# Mutating a nanobody against a DUF59 domain-containing protein

A helical tyrosine marks the site on this DUF59 domain-containing protein, with lysines further along the helix and a proline in a nearby loop. The binder is a 114-residue nanobody.

Target sequence: MLTCNYPPEALKNKIFEEISNIRDPESGQTLREKKLIDYIHINDENVAVVFGPPNKFSLKSTCVYIGKKIKQIIIKVCPGKKIKVTIRHHKYEDEINNIISKS

Starting binder sequence: QVQLVESGGGLVQAGGSLRLSCAASGSLSDVLLMGWYRQAPGKQRELVAAILIGGSIVYADSVKGRFTLSRDNAKNTVYLQMNSLKPEDTAVYYCNVDDSSEYWGQGTQVTVSS

Each chain is numbered sequentially, without an antibody numbering scheme. All structures are computed, and every reported effect comes from evaluating a predicted interface rather than from measurement.

In the starting model, binder L32 and L33 of CDR1 lie against target Y65. CDR2 meets target P25, S61 and K68, while framework L47 also touches P25. In CDR3, binder D98 makes a backbone hydrogen bond with target K69, and binder E102 forms a salt bridge with target K76.

## Round 1: S56L and D99E

The binder is changed by S56L in CDR2 and D99E in CDR3, and a large impairment of binding is predicted. Leucine lacks the hydroxyl suited to the hydrogen bond with target S61, while glutamate lengthens a residue that only grazes target R23 and Y65. No reliable complex emerges, and the two effects cannot be separated.

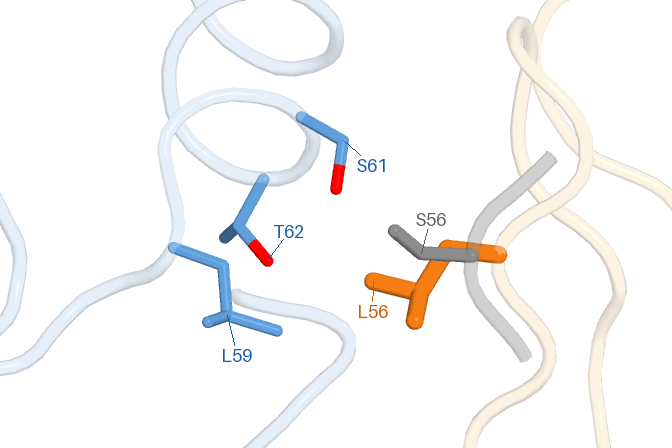
Binder S56L near target L59, S61 and T62, with the old side chain gray, the new one orange and target residues blue. Throughout, dashed lines are the polar contacts of just the one model drawn; the description keeps to bonds found in a majority of the models.

## Round 2: D99N

After D99N, the binder likely binds much as before. The CDR3 residue trades faint contact with target R23 and Y65 for faint contact with Q72, and binder D98 gains a hydrogen bond to target Y65. The negative charge at position 99 appears dispensable, but the starting design remains the running best.

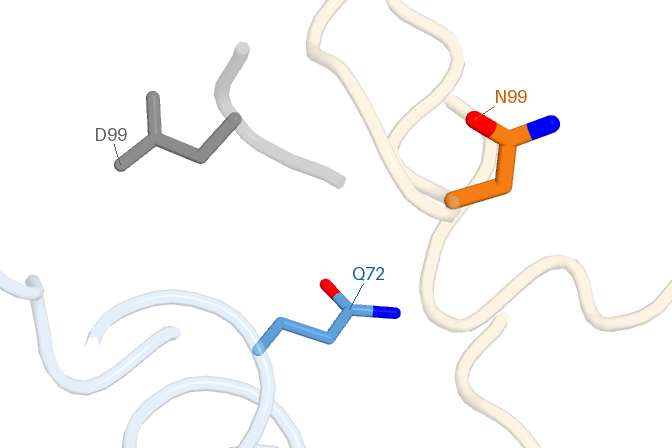
Binder D99N near target Q72, with the old binder superimposed on the new pose.

## Round 3: D99F

The sequence containing D99F is predicted to bind far more loosely. An aromatic ring replaces the small acid near target R23 and Y65, and the binder can no longer be placed with confidence. Even this marginal position may be sensitive to bulk or lost polarity.

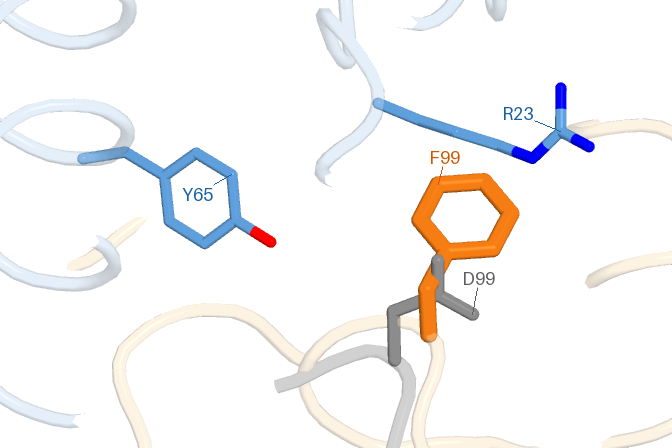
Binder D99F near target R23 and Y65.

## Round 4: V58I

The V58I variant is compared with the running best, and its predicted binding is better. This CDR2 residue keeps its contact with target P25 and now reaches E26. Isoleucine retains valine's branched shape and adds a carbon, which plausibly covers more of the target loop. V58I is carried forward.

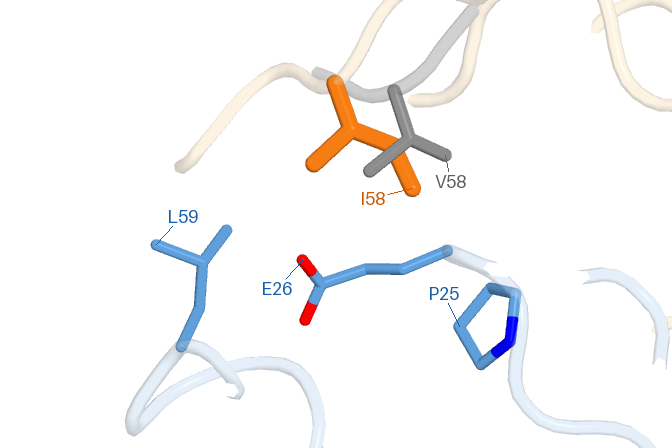
Binder V58I near target P25, E26 and L59.

## Round 5: D99L

D99L brings a large predicted impairment. The aspartate brushes target R23, Y65 and K69 in the running best, whereas leucine yields no dependable pose. With asparagine tolerated and both hydrophobic replacements unfavorable, position 99 seems to prefer a small polar group.

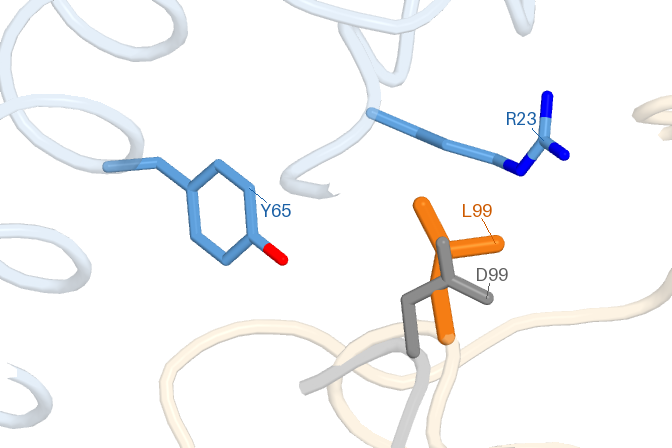
Binder D99L near target R23 and Y65.

## Round 6: L32M

After L32M in CDR1, the binder likely binds far more loosely. The leucine nestles against target Y65, K68, K69 and Q72, but the placement of the methionine variant is uncertain. Both side chains are hydrophobic, so leucine's compact, branched shape may be what matters.

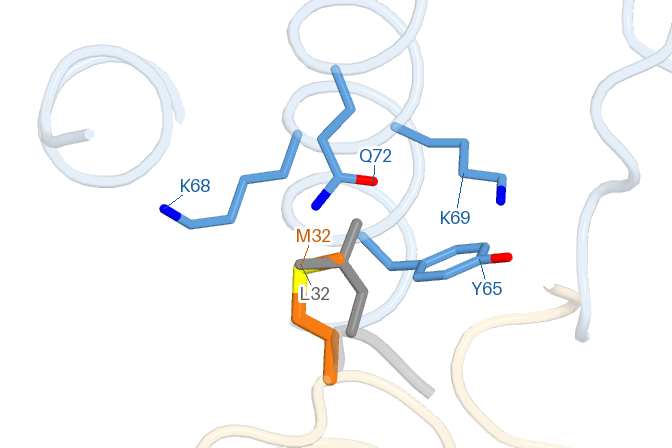
Binder L32M near target Y65, K68, K69 and Q72.

## Round 7: L33F and S56Q

The sequence containing L33F in CDR1 and S56Q in CDR2 is expected to bind much less tightly. Both mutations add bulk, one against target P25 and Y65, the other at the hydrogen bond to target S61. No convincing complex results, and either mutation or both could be responsible.

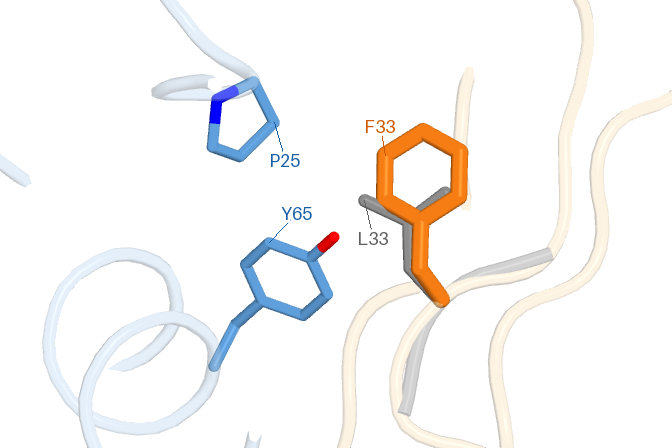
Binder L33F near target P25 and Y65.

## Round 8: D98G

Against the running best, the D98G variant has far worse predicted binding. This CDR3 aspartate makes backbone hydrogen bonds with target Y65 and K69, and with glycine the pose is unresolved. Glycine may loosen the loop, and it removes a negative charge beside a target lysine.

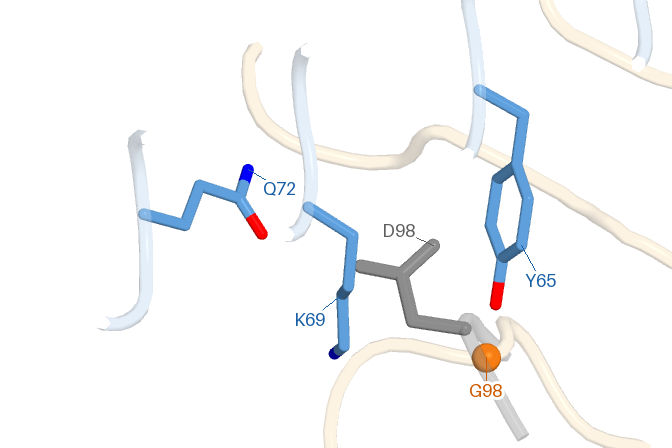
Binder D98G near target Y65, K69 and Q72.

## Round 9: D98Y

The binder is changed by D98Y, and binding is predicted to suffer greatly. Again, no trustworthy pose replaces the one bonded to target Y65 and K69. Both removing and enlarging the side chain are costly, suggesting that aspartate's charge, size or support of the loop is important.

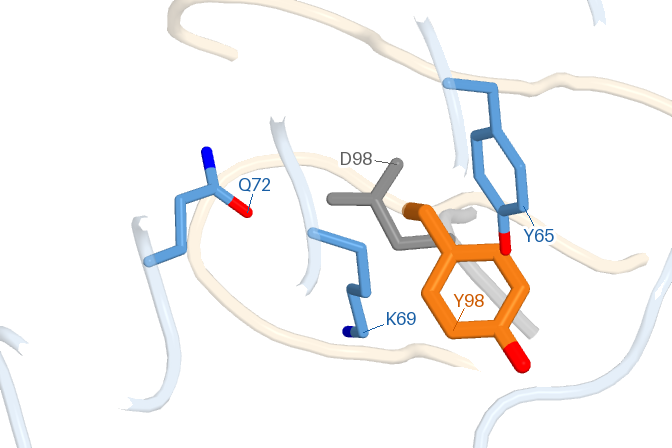
Binder D98Y near target Y65, K69 and Q72.

## Round 10: L52T

After L52T in CDR2, the binder is likely to bind far more weakly. Leucine rests against target S61, while the threonine variant has no well-defined placement. A shorter, more polar side chain may leave that space underfilled.

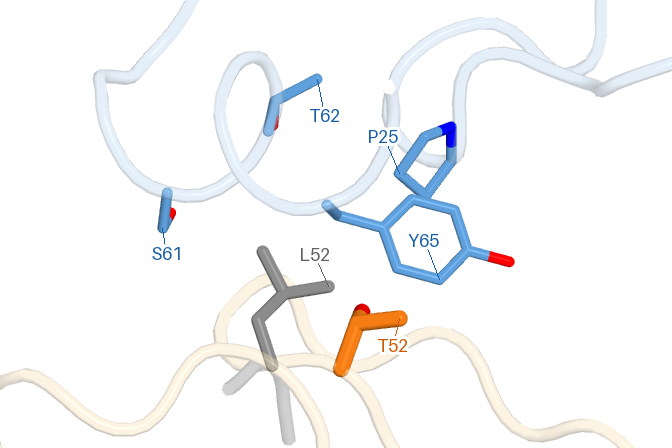
Binder L52T near target P25, S61, T62 and Y65.

## Round 11: S100T

The sequence containing S100T in CDR3 is predicted to bind more loosely. Serine and threonine both make only glancing contact with target K69, so the contacts do not explain the decline. Threonine's branching could restrict the loop.

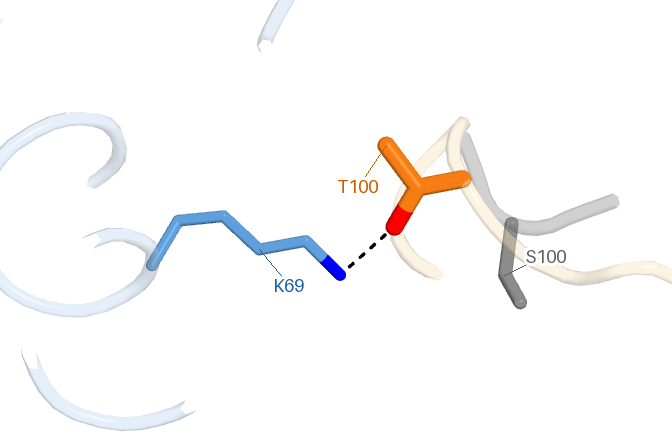
Binder S100T near target K69.

## Round 12: L32Y

The modelled binding of the L32Y variant is far worse than that of the running best. No reliable pose is found with tyrosine in leucine's place against target Y65, K68, K69 and Q72. The rigid ring may fit this surface poorly.

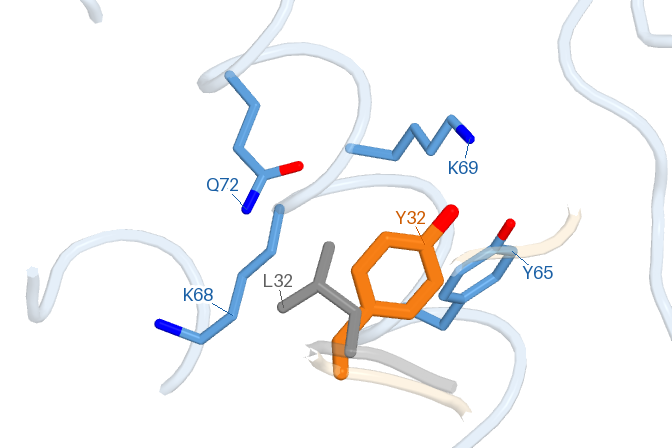
Binder L32Y near target Y65, K68, K69 and Q72, with the variant superimposed on the earlier pose.

## Round 13: L32K

With L32K, the predicted effect on binding is an impairment. The binder adopts a different pose, in which the lysine lies against target P25 and Y65 and leaves K68, K69 and Q72. A positive charge is plausibly unwelcome beside those target lysines.

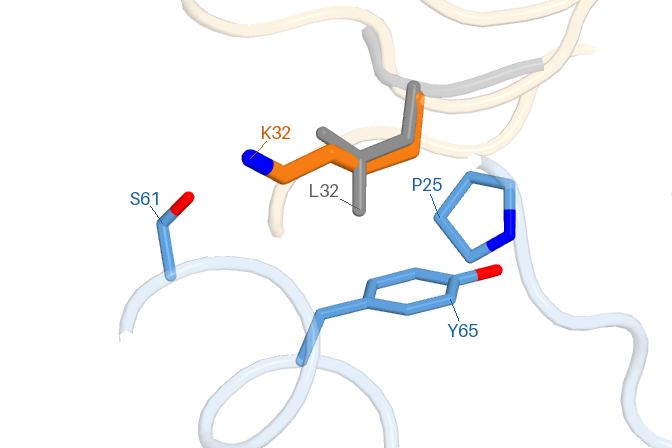
Binder L32K near target P25, S61 and Y65, with the old binder superimposed on the new pose.

## Round 14: S56P

After S56P, the binder likely binds far more loosely. Serine hydrogen-bonds to target S61, whereas the proline variant cannot be positioned reliably. Proline lacks both a hydroxyl and a backbone NH and constrains the chain, so lost bonding or a distorted CDR2 could be responsible.

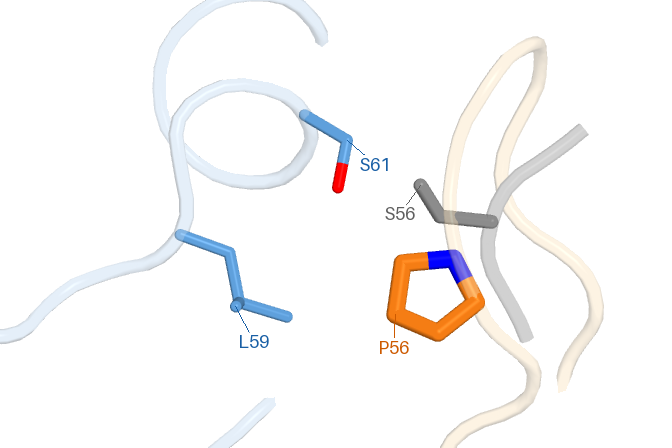
Binder S56P near target L59 and S61.

## Round 15: L32F

The sequence containing L32F is expected to bind much more weakly. As with tyrosine, no credible complex preserves leucine's fit against target Y65, K68, K69 and Q72. Tyrosine's hydroxyl is therefore unlikely to be the whole problem, and shape seems to count for more than hydrophobicity alone.

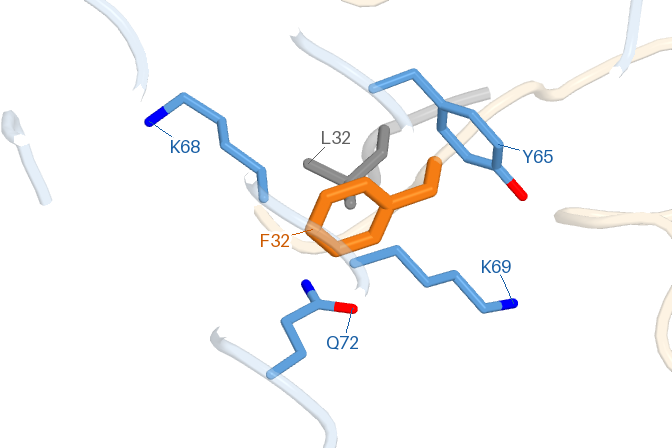
Binder L32F near target Y65, K68, K69 and Q72, with the variant superimposed on the earlier pose.

## Round 16: L33K

Compared with the running best, the L33K variant has better predicted binding. This CDR1 residue keeps its contact with target Y65, but both it and binder L47 lose contact with target P25. Lysine's hydrocarbon stem can lie along an aromatic ring while its charge stays solvated, though the contacts do not explain the gain. L33K is carried forward alongside V58I.

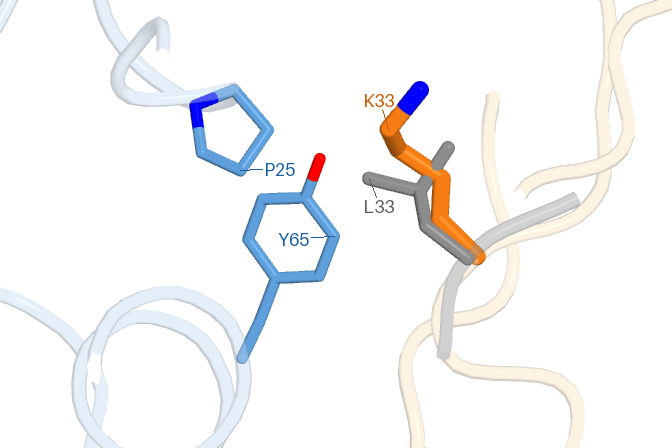
Binder L33K near target P25 and Y65.

## Round 17: I53V and S100G

The binder is changed by I53V in CDR2 and S100G in CDR3, and enhanced binding is predicted. Valine keeps isoleucine's contacts with target V64, Y65 and K68. Position 100 gives up the backbone hydrogen bond to target K76 that it makes in the running best, and now only skims K69, Q72 and K76. Less bulk or a more flexible CDR3 might help, but neither mutation can be credited alone. Both are kept.

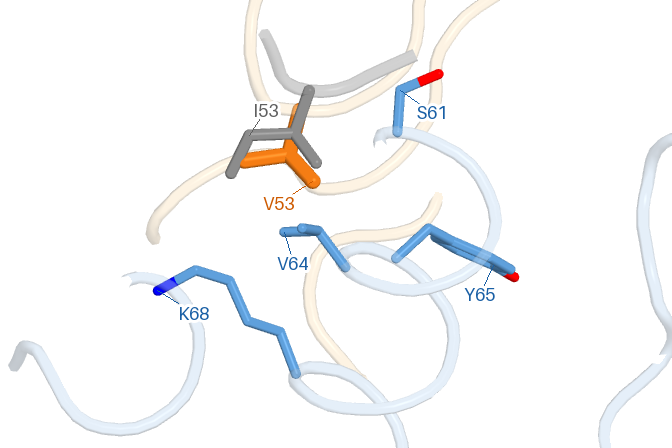
Binder I53V near target S61, V64, Y65 and K68.

## The resulting design

The best design overall comes from round 17 and carries L33K, I53V, V58I and S100G. Its predicted binding is far better than that of the start, although the modelled interface is only moderately confident.

Final binder sequence: QVQLVESGGGLVQAGGSLRLSCAASGSLSDVLKMGWYRQAPGKQRELVAAILVGGSIIYADSVKGRFTLSRDNAKNTVYLQMNSLKPEDTAVYYCNVDDGSEYWGQGTQVTVSS

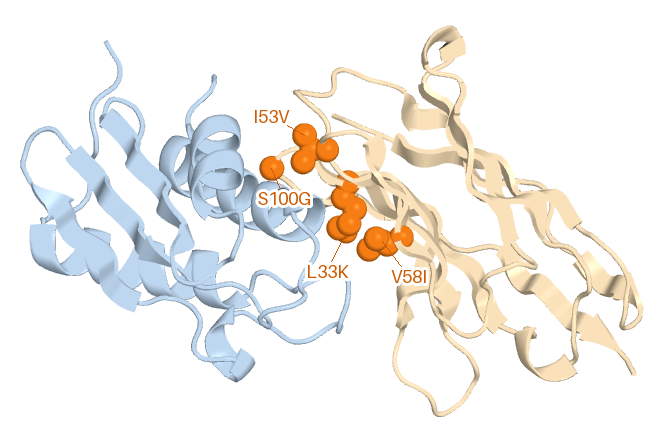
The final complex, with the target pale blue, the binder pale orange and side chains that differ from the start as orange spheres.

## What the target wants from a binder

The predictions favor a binder that surrounds target Y65, here through L32, K33, V53 and D98. Position 32, which also meets target K68 and K69, prefers leucine to methionine, lysine or the aromatics tried. Position 33 does better with lysine than leucine. Position 53 accepts a branched aliphatic side chain against target V64 and K68. Position 98 favors aspartate, which in the final model hydrogen-bonds to target Y65 and forms a salt bridge with K69.

Around target P25 and S61, the favored binder residues are leucine at 52 and isoleucine at 58, with serine at 56 hydrogen-bonding to S61. In CDR3, a small polar residue suits position 99, glycine at 100 is favored in combination with V53, and binder S101 hydrogen-bonds to target K76.

The predictions argue against glycine or tyrosine at 98, hydrophobic bulk at 99, threonine at 52 or 100, and proline at 56. Larger side chains at 56 and phenylalanine at 33 are suspect, but appear only in paired mutations.